# Fitting a helical minibinder to a charged repeat-protein surface

A surface that mixes acidic, basic and hydrophobic side chains poses an awkward problem. A binder must cover the oily patches without stranding charges away from water, and a charge placed to attract one neighbour may repel the next. The target here, a tetratricopeptide repeat-containing protein from Acinetobacter, presents such a site.

Target sequence: MNVLRKILALIVQKHDGARAKIADTYLKDIALLEQGLQDEPDNLRYLFYLAQSYRDAKMLEKSREFYLKRASAGGWEEERWMAQFRAAQMAERLGLSEEIIYKEYLQSWVARQQRAEPLYELARYYRGKNLFDLASYFAQQAANITLPQDKLFVDASVYEWRALDELAVAASYCIAYKTAGKAAIQKMIIDNKYPTSQKERILANEKFFK

The binder has 71 residues and forms two helices.

Starting design: MKKKKKELKANEREIKIYLELLERKFARLEKNIDKNPEYAVELIEDMIDLMILLREAIKEFVKLEKEIEEE

Predicted starting complex, target first:
């Protein structure tokens, strides 16, 4: 943490007094992007980042509304798809029904099946509800998808270790997935792509399968 | 020519917007890196996407500027 803070301080020092005087306000980003859309009404990129700015401001209903607008507007498919996926994430954060959350995450995967992130989120969601059979199923499906060729918005950690970790955790409570869970832990250890902070927890999970 | 100059202005606006978004995301990262590490990671991932978009917008700016100068 100390080294990372030093790197951030150097970057901040390179930005002149305008940055030093700007209070961190989410409303400034919203106003900036709203003005951008007035200037360029057909700019779908500004619509995407307006939705993101609402999310950052904790205005989740607005964020979901604008992600859905972006997702329905076509254009560059990777960005359109990410808006669809993020609208599902907003549905979960808003506490909408399981039916909506399940449907929207699953539809996101159907729309772009080379992306593991929606299946990973379903695994995490059902693990949090102690539905370990469902969590194991979706985690296994996510873990079978390799890193995509998409240019933006890829959560590489899902492909590198987090889908496998969800499988290992959920499978420790589920006899049907015991073999898959053990294999997932062994693969994580061999790949060695998880953060050092997670090492002790992952190794403890391995003992659970022995 | 006139169309390319209009494109250059829109491209310049886009670059300025990305820089402002990045500056504020960086300020949030600074405030949250010790307190909210999961949020800090989310901010870093958002900034990576914006940096890629900024790079492509700058490349387009340079291309458009050369084309206008050569015409």
């Amino acid at each position: 943490m100390n080294v990372l803070r030093k790197i951030l301080a150097l970057i901040v020092q390179k930005h002149d007094g305008a940055r030093a005087k700007i209070a961190d306000t989410y409303l400034k980003d919203i106003a900036l992007l709203e003005q951008g859309l007035q200037d360029e009404p057909d700019n779908l990129r500004y619509l995407f980042y307006l939705a993101q700015s609402y999310r950052d401001a904790k205005m989740l209903e607005k964020s979901r509304e604008f992600y859905l607008k972006r997702a329905s507007a076509g254009g560059w498919e990777e960005e359109r798809w990410m808006a669809q996926f993020r609208a599902a994430q907003m549905a979960e954060r808003l506490g909408l029904s399981e039916e909506i959350i399940y449907k929207e995450y699953l539809q996101s995967w159907v729309a772009r099946q080379q992306r593991a992130e929606p299946l990973y989120e379903l695994a995490r969601y059902y693990r949090g509800k102690n539905l370990f059979d469902l969590a194991s199923y979706f985690a296994q499906q996510a873990a079978n998808i390799t890193l995509p060729q998409d240019k933006l918005f890829v959560d590489a950690s899902v492909y590198e270790w987090r889908a496998l970790d969800e499988l290992a955790v959920a499978a420790s409570y589920c006899i049907a997935y015991k073999t898959a869970g053990k294999a997932a832990i062994q693969k994580m250890i061999i790949d060695n792509k998880y953060p050092t902070s997670q090492k002790e927890r992952i190794l403890a999970n391995e003992k659970f399968f022995k | 020519m006139k169309k390319k100059k209009k494109e250059l202005k829109a491209n310049e606006r886009e670059i300025k917007i990305y820089l402002e978004l990045l500056e504020r995301k960086f300020a949030r990262l600074e405030k949250n890196i010790d307190k909210n590490p999961e949020y800090a990671v989310e901010l870093i991932e958002d900034m990576i996407d914006l940096m890629i978009l900024l790079r492509e917008a700058i490349k387009e700016f340079v291309k458009l500027e050369k084309e206008i100068e050569e015409e």

All structures and outcomes here come from computational prediction and scoring, and none has been confirmed by experiment. Each mutant edits the current lead, meaning the best binder so far.

## 1. p.Asp46Ala

Binder Asp46, on helix 2, touches target Gln52 and forms salt bridges with target Arg55 and Arg86, but also lies near the target's acidic Asp56. With alanine, predicted affinity is higher, and this mutant becomes the current lead.

Ala46 rests against target Phe153, and binder Glu38 gains a salt bridge to target Arg162, while helix 1 trades some contacts. Less acidic crowding and a new nonpolar contact probably outweigh the lost ion pairs.

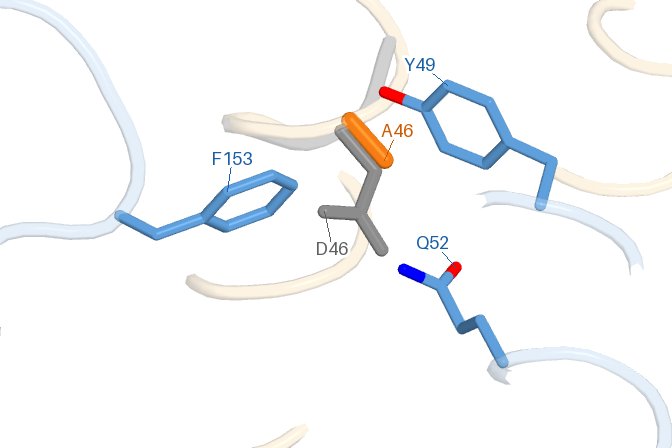
The p.Asp46Ala site with the old binder laid onto the new pose, showing the old side chain in gray, the new in orange, and target Tyr49, Gln52 and Phe153 in blue. Dashes in these pictures mark polar contacts in a single prediction; the discussion ignores those that don't recur across predictions.

## 2. p.Glu42Lys

In the current lead, Glu42 on helix 2 pairs with target Arg55 and Arg86, touches target Phe153 and sits near target Asp56. Reversing its charge is predicted to be severely damaging, and the edit is dropped.

Lys42 finds no lasting partner, and binder Tyr18 and Lys25 lose contacts too. The target arginines likely repel lysine more than the nearby aspartate attracts it.

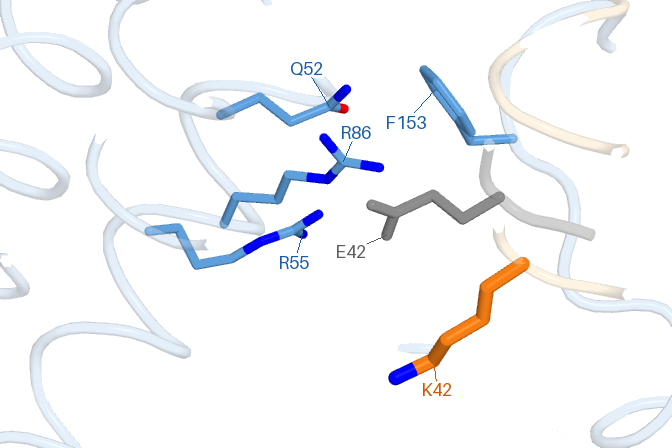
The p.Glu42Lys edit beside target Gln52, Arg55, Arg86 and Phe153.

## 3. p.Arg28His

From helix 1, binder Arg28 hydrogen-bonds to the target backbone at Thr25, leans on target Tyr26 and pairs with target Asp29. The histidine mutant is far inferior by the score and is set aside.

His28 touches target Ile22, Thr25 and Tyr26 and hydrogen-bonds to that threonine, but the salt bridge is gone. A shorter, mostly neutral ring apparently cannot replace arginine's reach and charge.

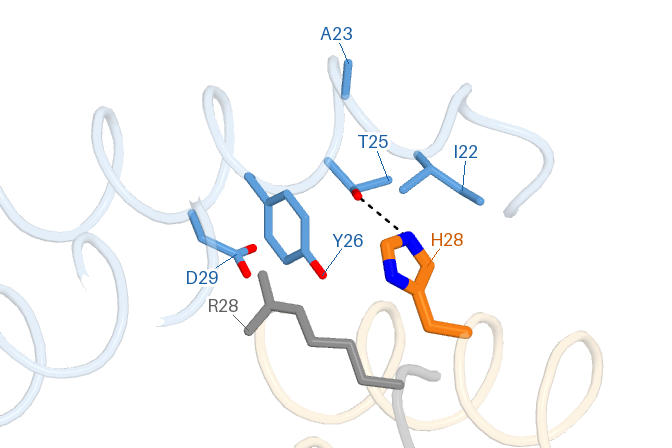
The p.Arg28His edit with target Ile22, Thr25, Tyr26 and Asp29.

## 4. p.Glu14Phe

Binder Glu14, on helix 1, contacts target Tyr46 and lies near the like charge of target Glu40. Predicted affinity is much lower with phenylalanine, so the current lead stands.

The ring meets target Arg45 and Tyr46, but the binder adopts a different pose. Its bulk may be incompatible with the earlier arrangement, outweighing any relief of repulsion.

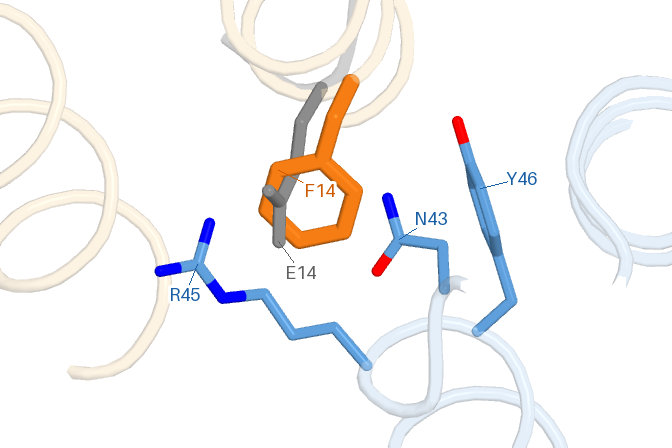
The p.Glu14Phe edit near target Asn43, Arg45 and Tyr46, with the old binder laid onto the new pose.

## 5. p.Arg24Lys

Arg24 on binder helix 1 lies against target Lys28 and Asp29, forming a salt bridge with the latter. Lysine is predicted to be highly damaging and is not kept.

The mutant cannot be placed reliably on the target, so its contacts are unknown. Positive charge alone seems insufficient; arginine's longer reach and flat, hydrogen-bonding guanidinium group may matter.

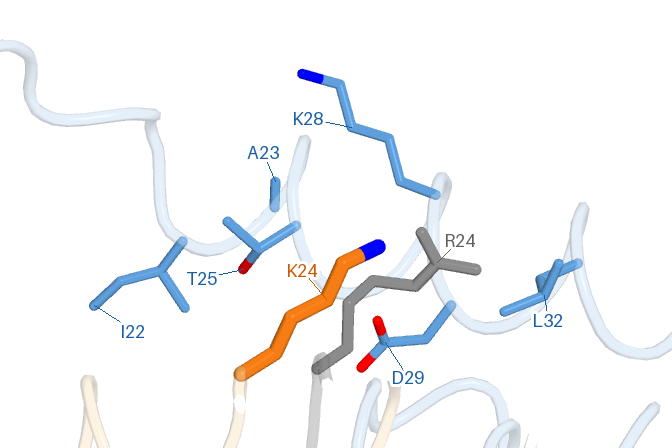
The p.Arg24Lys edit with target Thr25, Lys28, Asp29 and Leu32.

## 6. p.Ile33Phe

Binder Ile33, on helix 1, has no consistent contact with the target. Phenylalanine here is far inferior by the score, and isoleucine stays.

Phe33 does not engage the target either, yet the pose shifts, and binder Arg13, Glu23 and Arg24 lose contacts as others form. Local contacts do not explain this, though altered packing within the binder is possible.

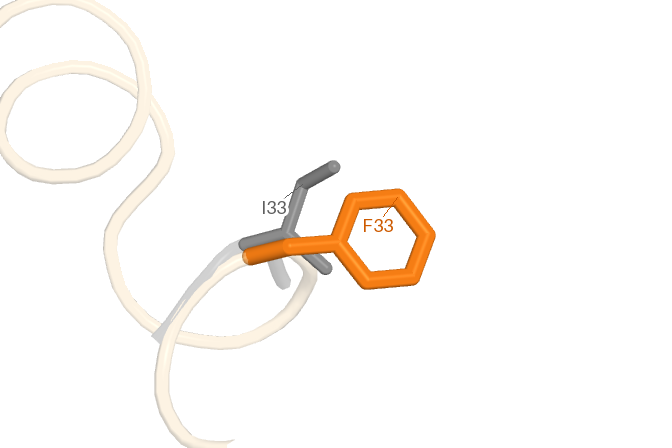
The p.Ile33Phe edit, with the old binder laid onto the new pose and no target residue near enough to draw.

## 7. p.Leu21Ala

Binder Leu21, on helix 1, nestles against target Asp29, Leu32 and Leu33. Trimming it to alanine leaves predicted affinity far lower, and the edit is discarded.

No trustworthy binding arrangement emerges. Leucine probably serves as a hydrophobic anchor, filling a space against the target leucines that a methyl group cannot.

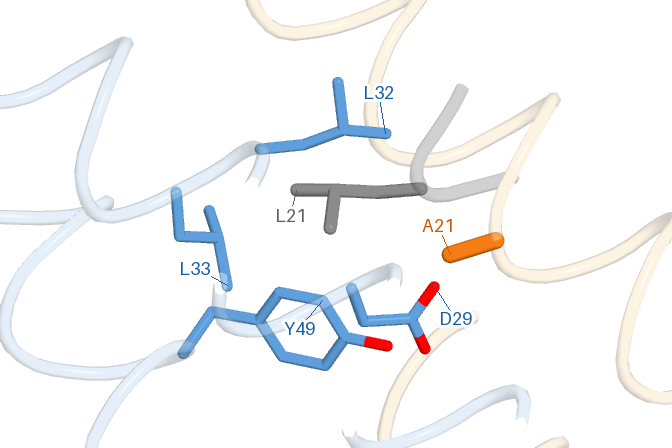
The p.Leu21Ala edit among target Asp29, Leu32, Leu33 and Tyr49.

## 8. p.Glu38Gln

On helix 2, binder Glu38 forms a salt bridge with target Arg162. Its neutral counterpart, glutamine, is predicted to be tolerated, leaving the current lead in place.

Gln38 only grazes the arginine, while binder Ala10, Lys16 and Glu20 gain contacts. Either these compensate or the salt bridge contributes little.

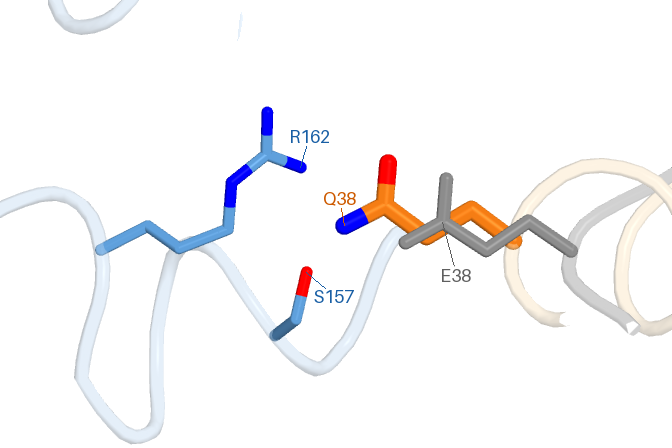
The p.Glu38Gln edit near target Ser157 and Arg162.

## 9. p.Arg24Met

This edit puts a long, uncharged side chain in place of binder Arg24, which touches target Lys28 and pairs with target Asp29. Predicted affinity is much lower, and arginine is retained.

As with lysine, the binder's placement is uncertain. Neither charge nor a long flexible chain suffices, suggesting that the guanidinium group itself suits target Asp29.

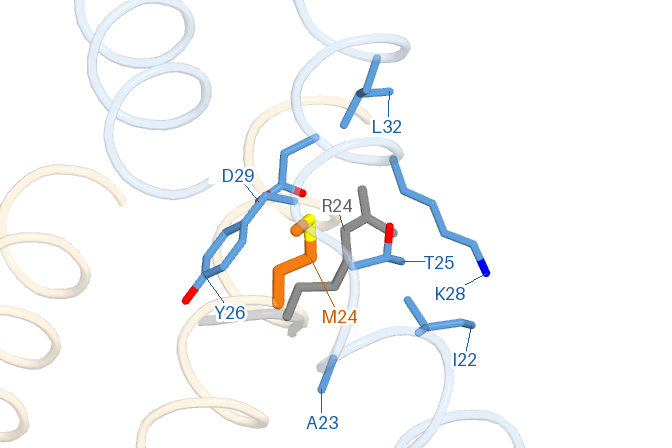
The p.Arg24Met mutant laid onto the earlier design's pose, with target Thr25, Lys28, Asp29 and Leu32.

## 10. p.Glu38Ala

Alanine removes most of binder Glu38, including the carboxylate that pairs with target Arg162. The mutant is about level by the score and is not adopted.

Ala38 makes no persistent target contact, and nothing is gained elsewhere. Together with the glutamine result, this suggests a dispensable salt bridge, as ion pairs competing with water often are.

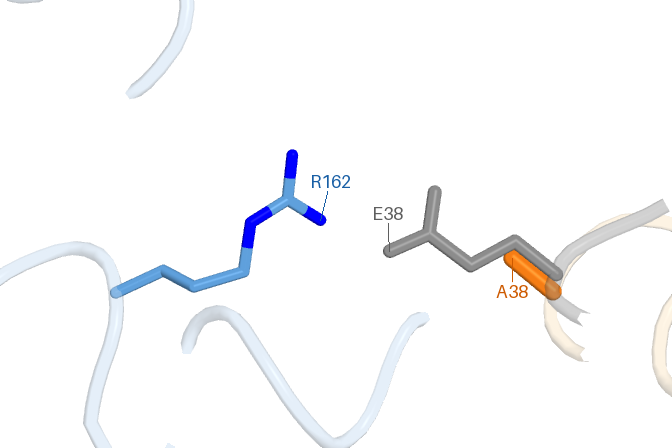
The p.Glu38Ala edit with target Arg162.

## 11. p.Glu23Phe

Binder Glu23, on helix 1, touches and hydrogen-bonds to target His15. An aromatic ring here is predicted to be strongly damaging, so the current lead is unchanged.

Phe23 still touches the histidine but loses the hydrogen bond. The pose shifts, separating binder Arg13 from target Asp39 and binder Ile17 from target Leu32. Glutamate may help hold helix 1 in register.

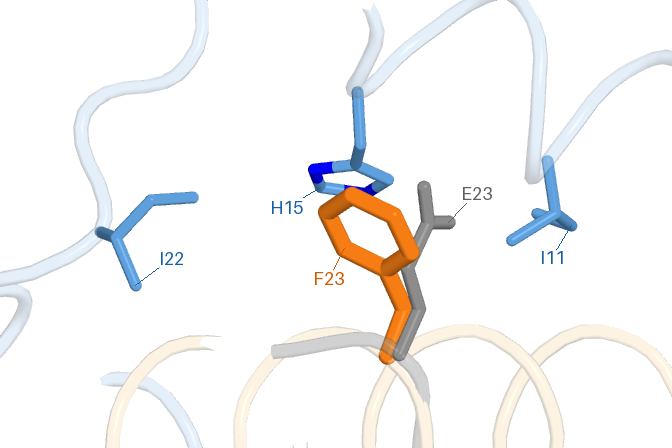
The p.Glu23Phe edit near target Ile11, His15 and Ile22, with the old binder laid onto the new pose.

## 12. p.Glu23Lys

Here binder Glu23, the partner of target His15, has its charge reversed. By the score, the mutant is far inferior, and it is not carried forward.

Lys23 has no stable partner, the pose again shifts, and binder Arg13 again loses target Asp39. Similar disruption from unlike replacements points to loss of the acid as the likely cause.

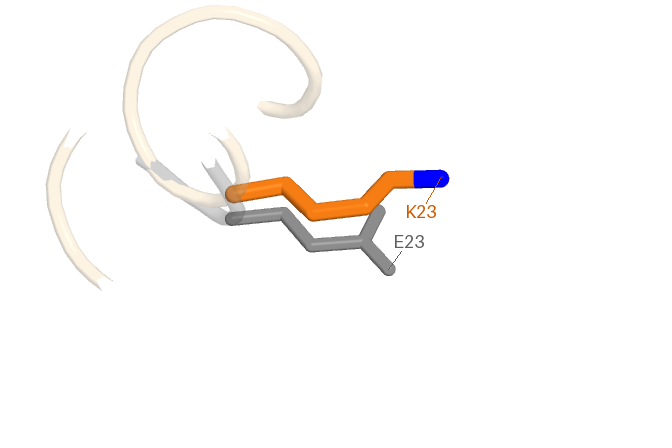
The p.Glu23Lys edit, with the old binder laid onto the new pose and no target residue close enough to show.

## 13. p.Leu53Arg

Binder Leu53, on helix 2, lies against target Arg45. With arginine, predicted affinity is essentially unchanged, and leucine remains.

Arg53 touches target Arg45 and Trp76 and forms a salt bridge with target Glu79. That attraction may be offset by repulsion from target Arg45 and by the lost hydrogen bond between binder Lys25 and target Gln52.

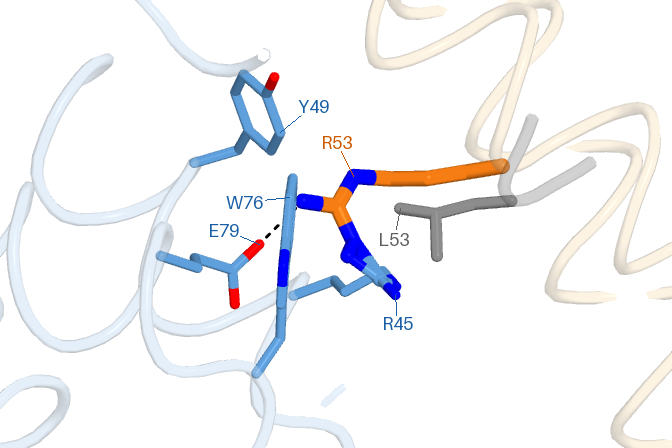
The p.Leu53Arg edit among target Arg45, Tyr49, Trp76 and Glu79.

## 14. p.Glu45Gln

Binder Glu45, on helix 2, rests on Phe153 in a target loop and hydrogen-bonds to its backbone. Glutamine is predicted to be advantageous, and this edit joins p.Asp46Ala in the current lead.

Gln45 stays against target Phe153 but now bonds to the backbone of target Val154. An amide can both donate and accept hydrogen bonds and is cheaper to remove from water than a carboxylate, which plausibly suits this loop. The hydrogen bonds from binder Glu23 to target His15 and binder Lys25 to target Gln52 disappear, so neither seems essential in itself.

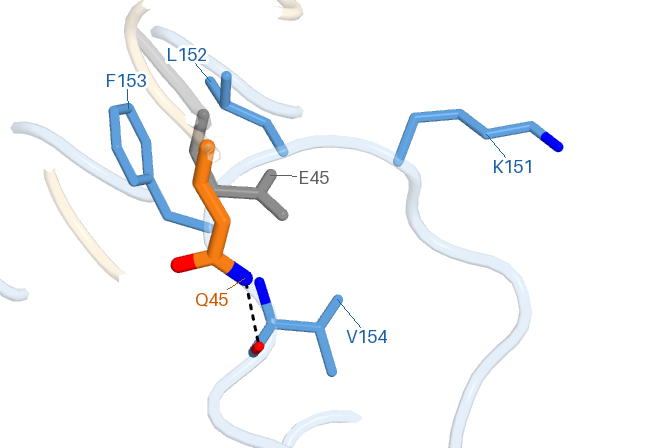
The p.Glu45Gln edit beside target Lys151, Leu152, Phe153 and Val154.

## 15. p.Glu71Ala

Glu71, at the binder's C terminus, has no regular partner on the target. Alanine is predicted to be tolerated but offers no gain, so it is not kept.

Ala71 likewise makes no sustained contact, as expected for a position outside the interface.

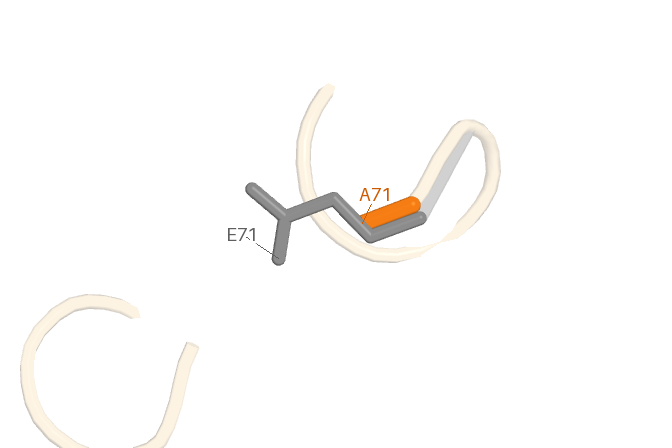
The p.Glu71Ala edit, with no target residue near enough to draw.

## 16. p.Glu42Ala

Binder Glu42 still bridges target Arg55 and Arg86, touching target Phe153 and lying near target Asp56. Predicted affinity is far lower with alanine, and the current lead holds.

The prediction settles on no dependable pose. Since removing the charge and reversing it are both very costly, the salt bridges themselves probably matter.

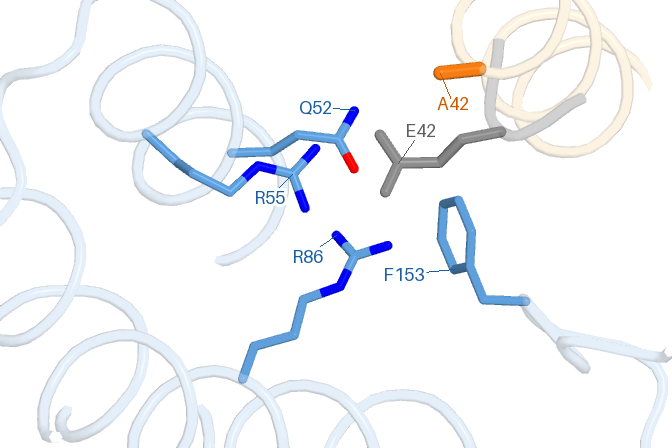
The p.Glu42Ala edit with target Gln52, Arg55, Arg86 and Phe153.

## The resulting design and the target's preferences

The best design overall is p.Glu45Gln/p.Asp46Ala, which is superior to the start by the score and has a confidently predicted interface.

Final design: MKKKKKELKANEREIKIYLELLERKFARLEKNIDKNPEYAVELIQAMIDLMILLREAIKEFVKLEKEIEEE

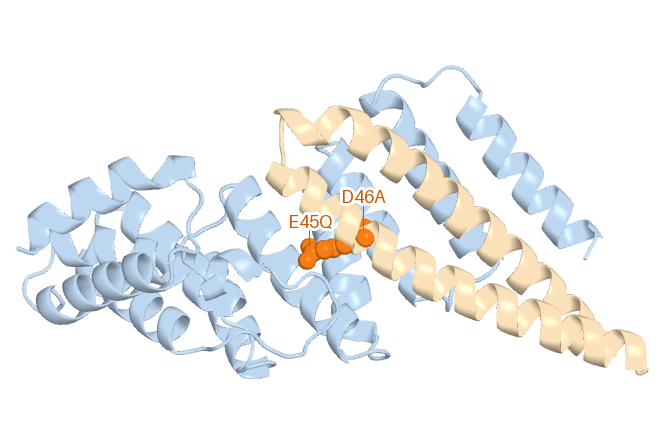
The whole final complex, with the target pale blue, the binder pale orange and the side chains that differ from the start as orange spheres.

On binder helix 1, the predictions favor a substantial hydrophobic side chain at position 21, against target Leu32 and Leu33, and arginines at 24 and 28, paired with target Asp29. On helix 2, they favor an acid at 42 for target Arg55 and Arg86, then a neutral amide at 45 and a small nonpolar residue at 46 beside target Phe153. Binder positions 38, 53 and 71 accept the replacements tried without benefit.

The predictions argue against shortening binder Leu21, replacing Arg24 or Arg28, or removing the acid at 42. They also favor keeping binder Glu14, Glu23 and Ile33: phenylalanine at any of these, or lysine at 23, moves the binder and leaves predicted affinity much lower, even where new contacts form.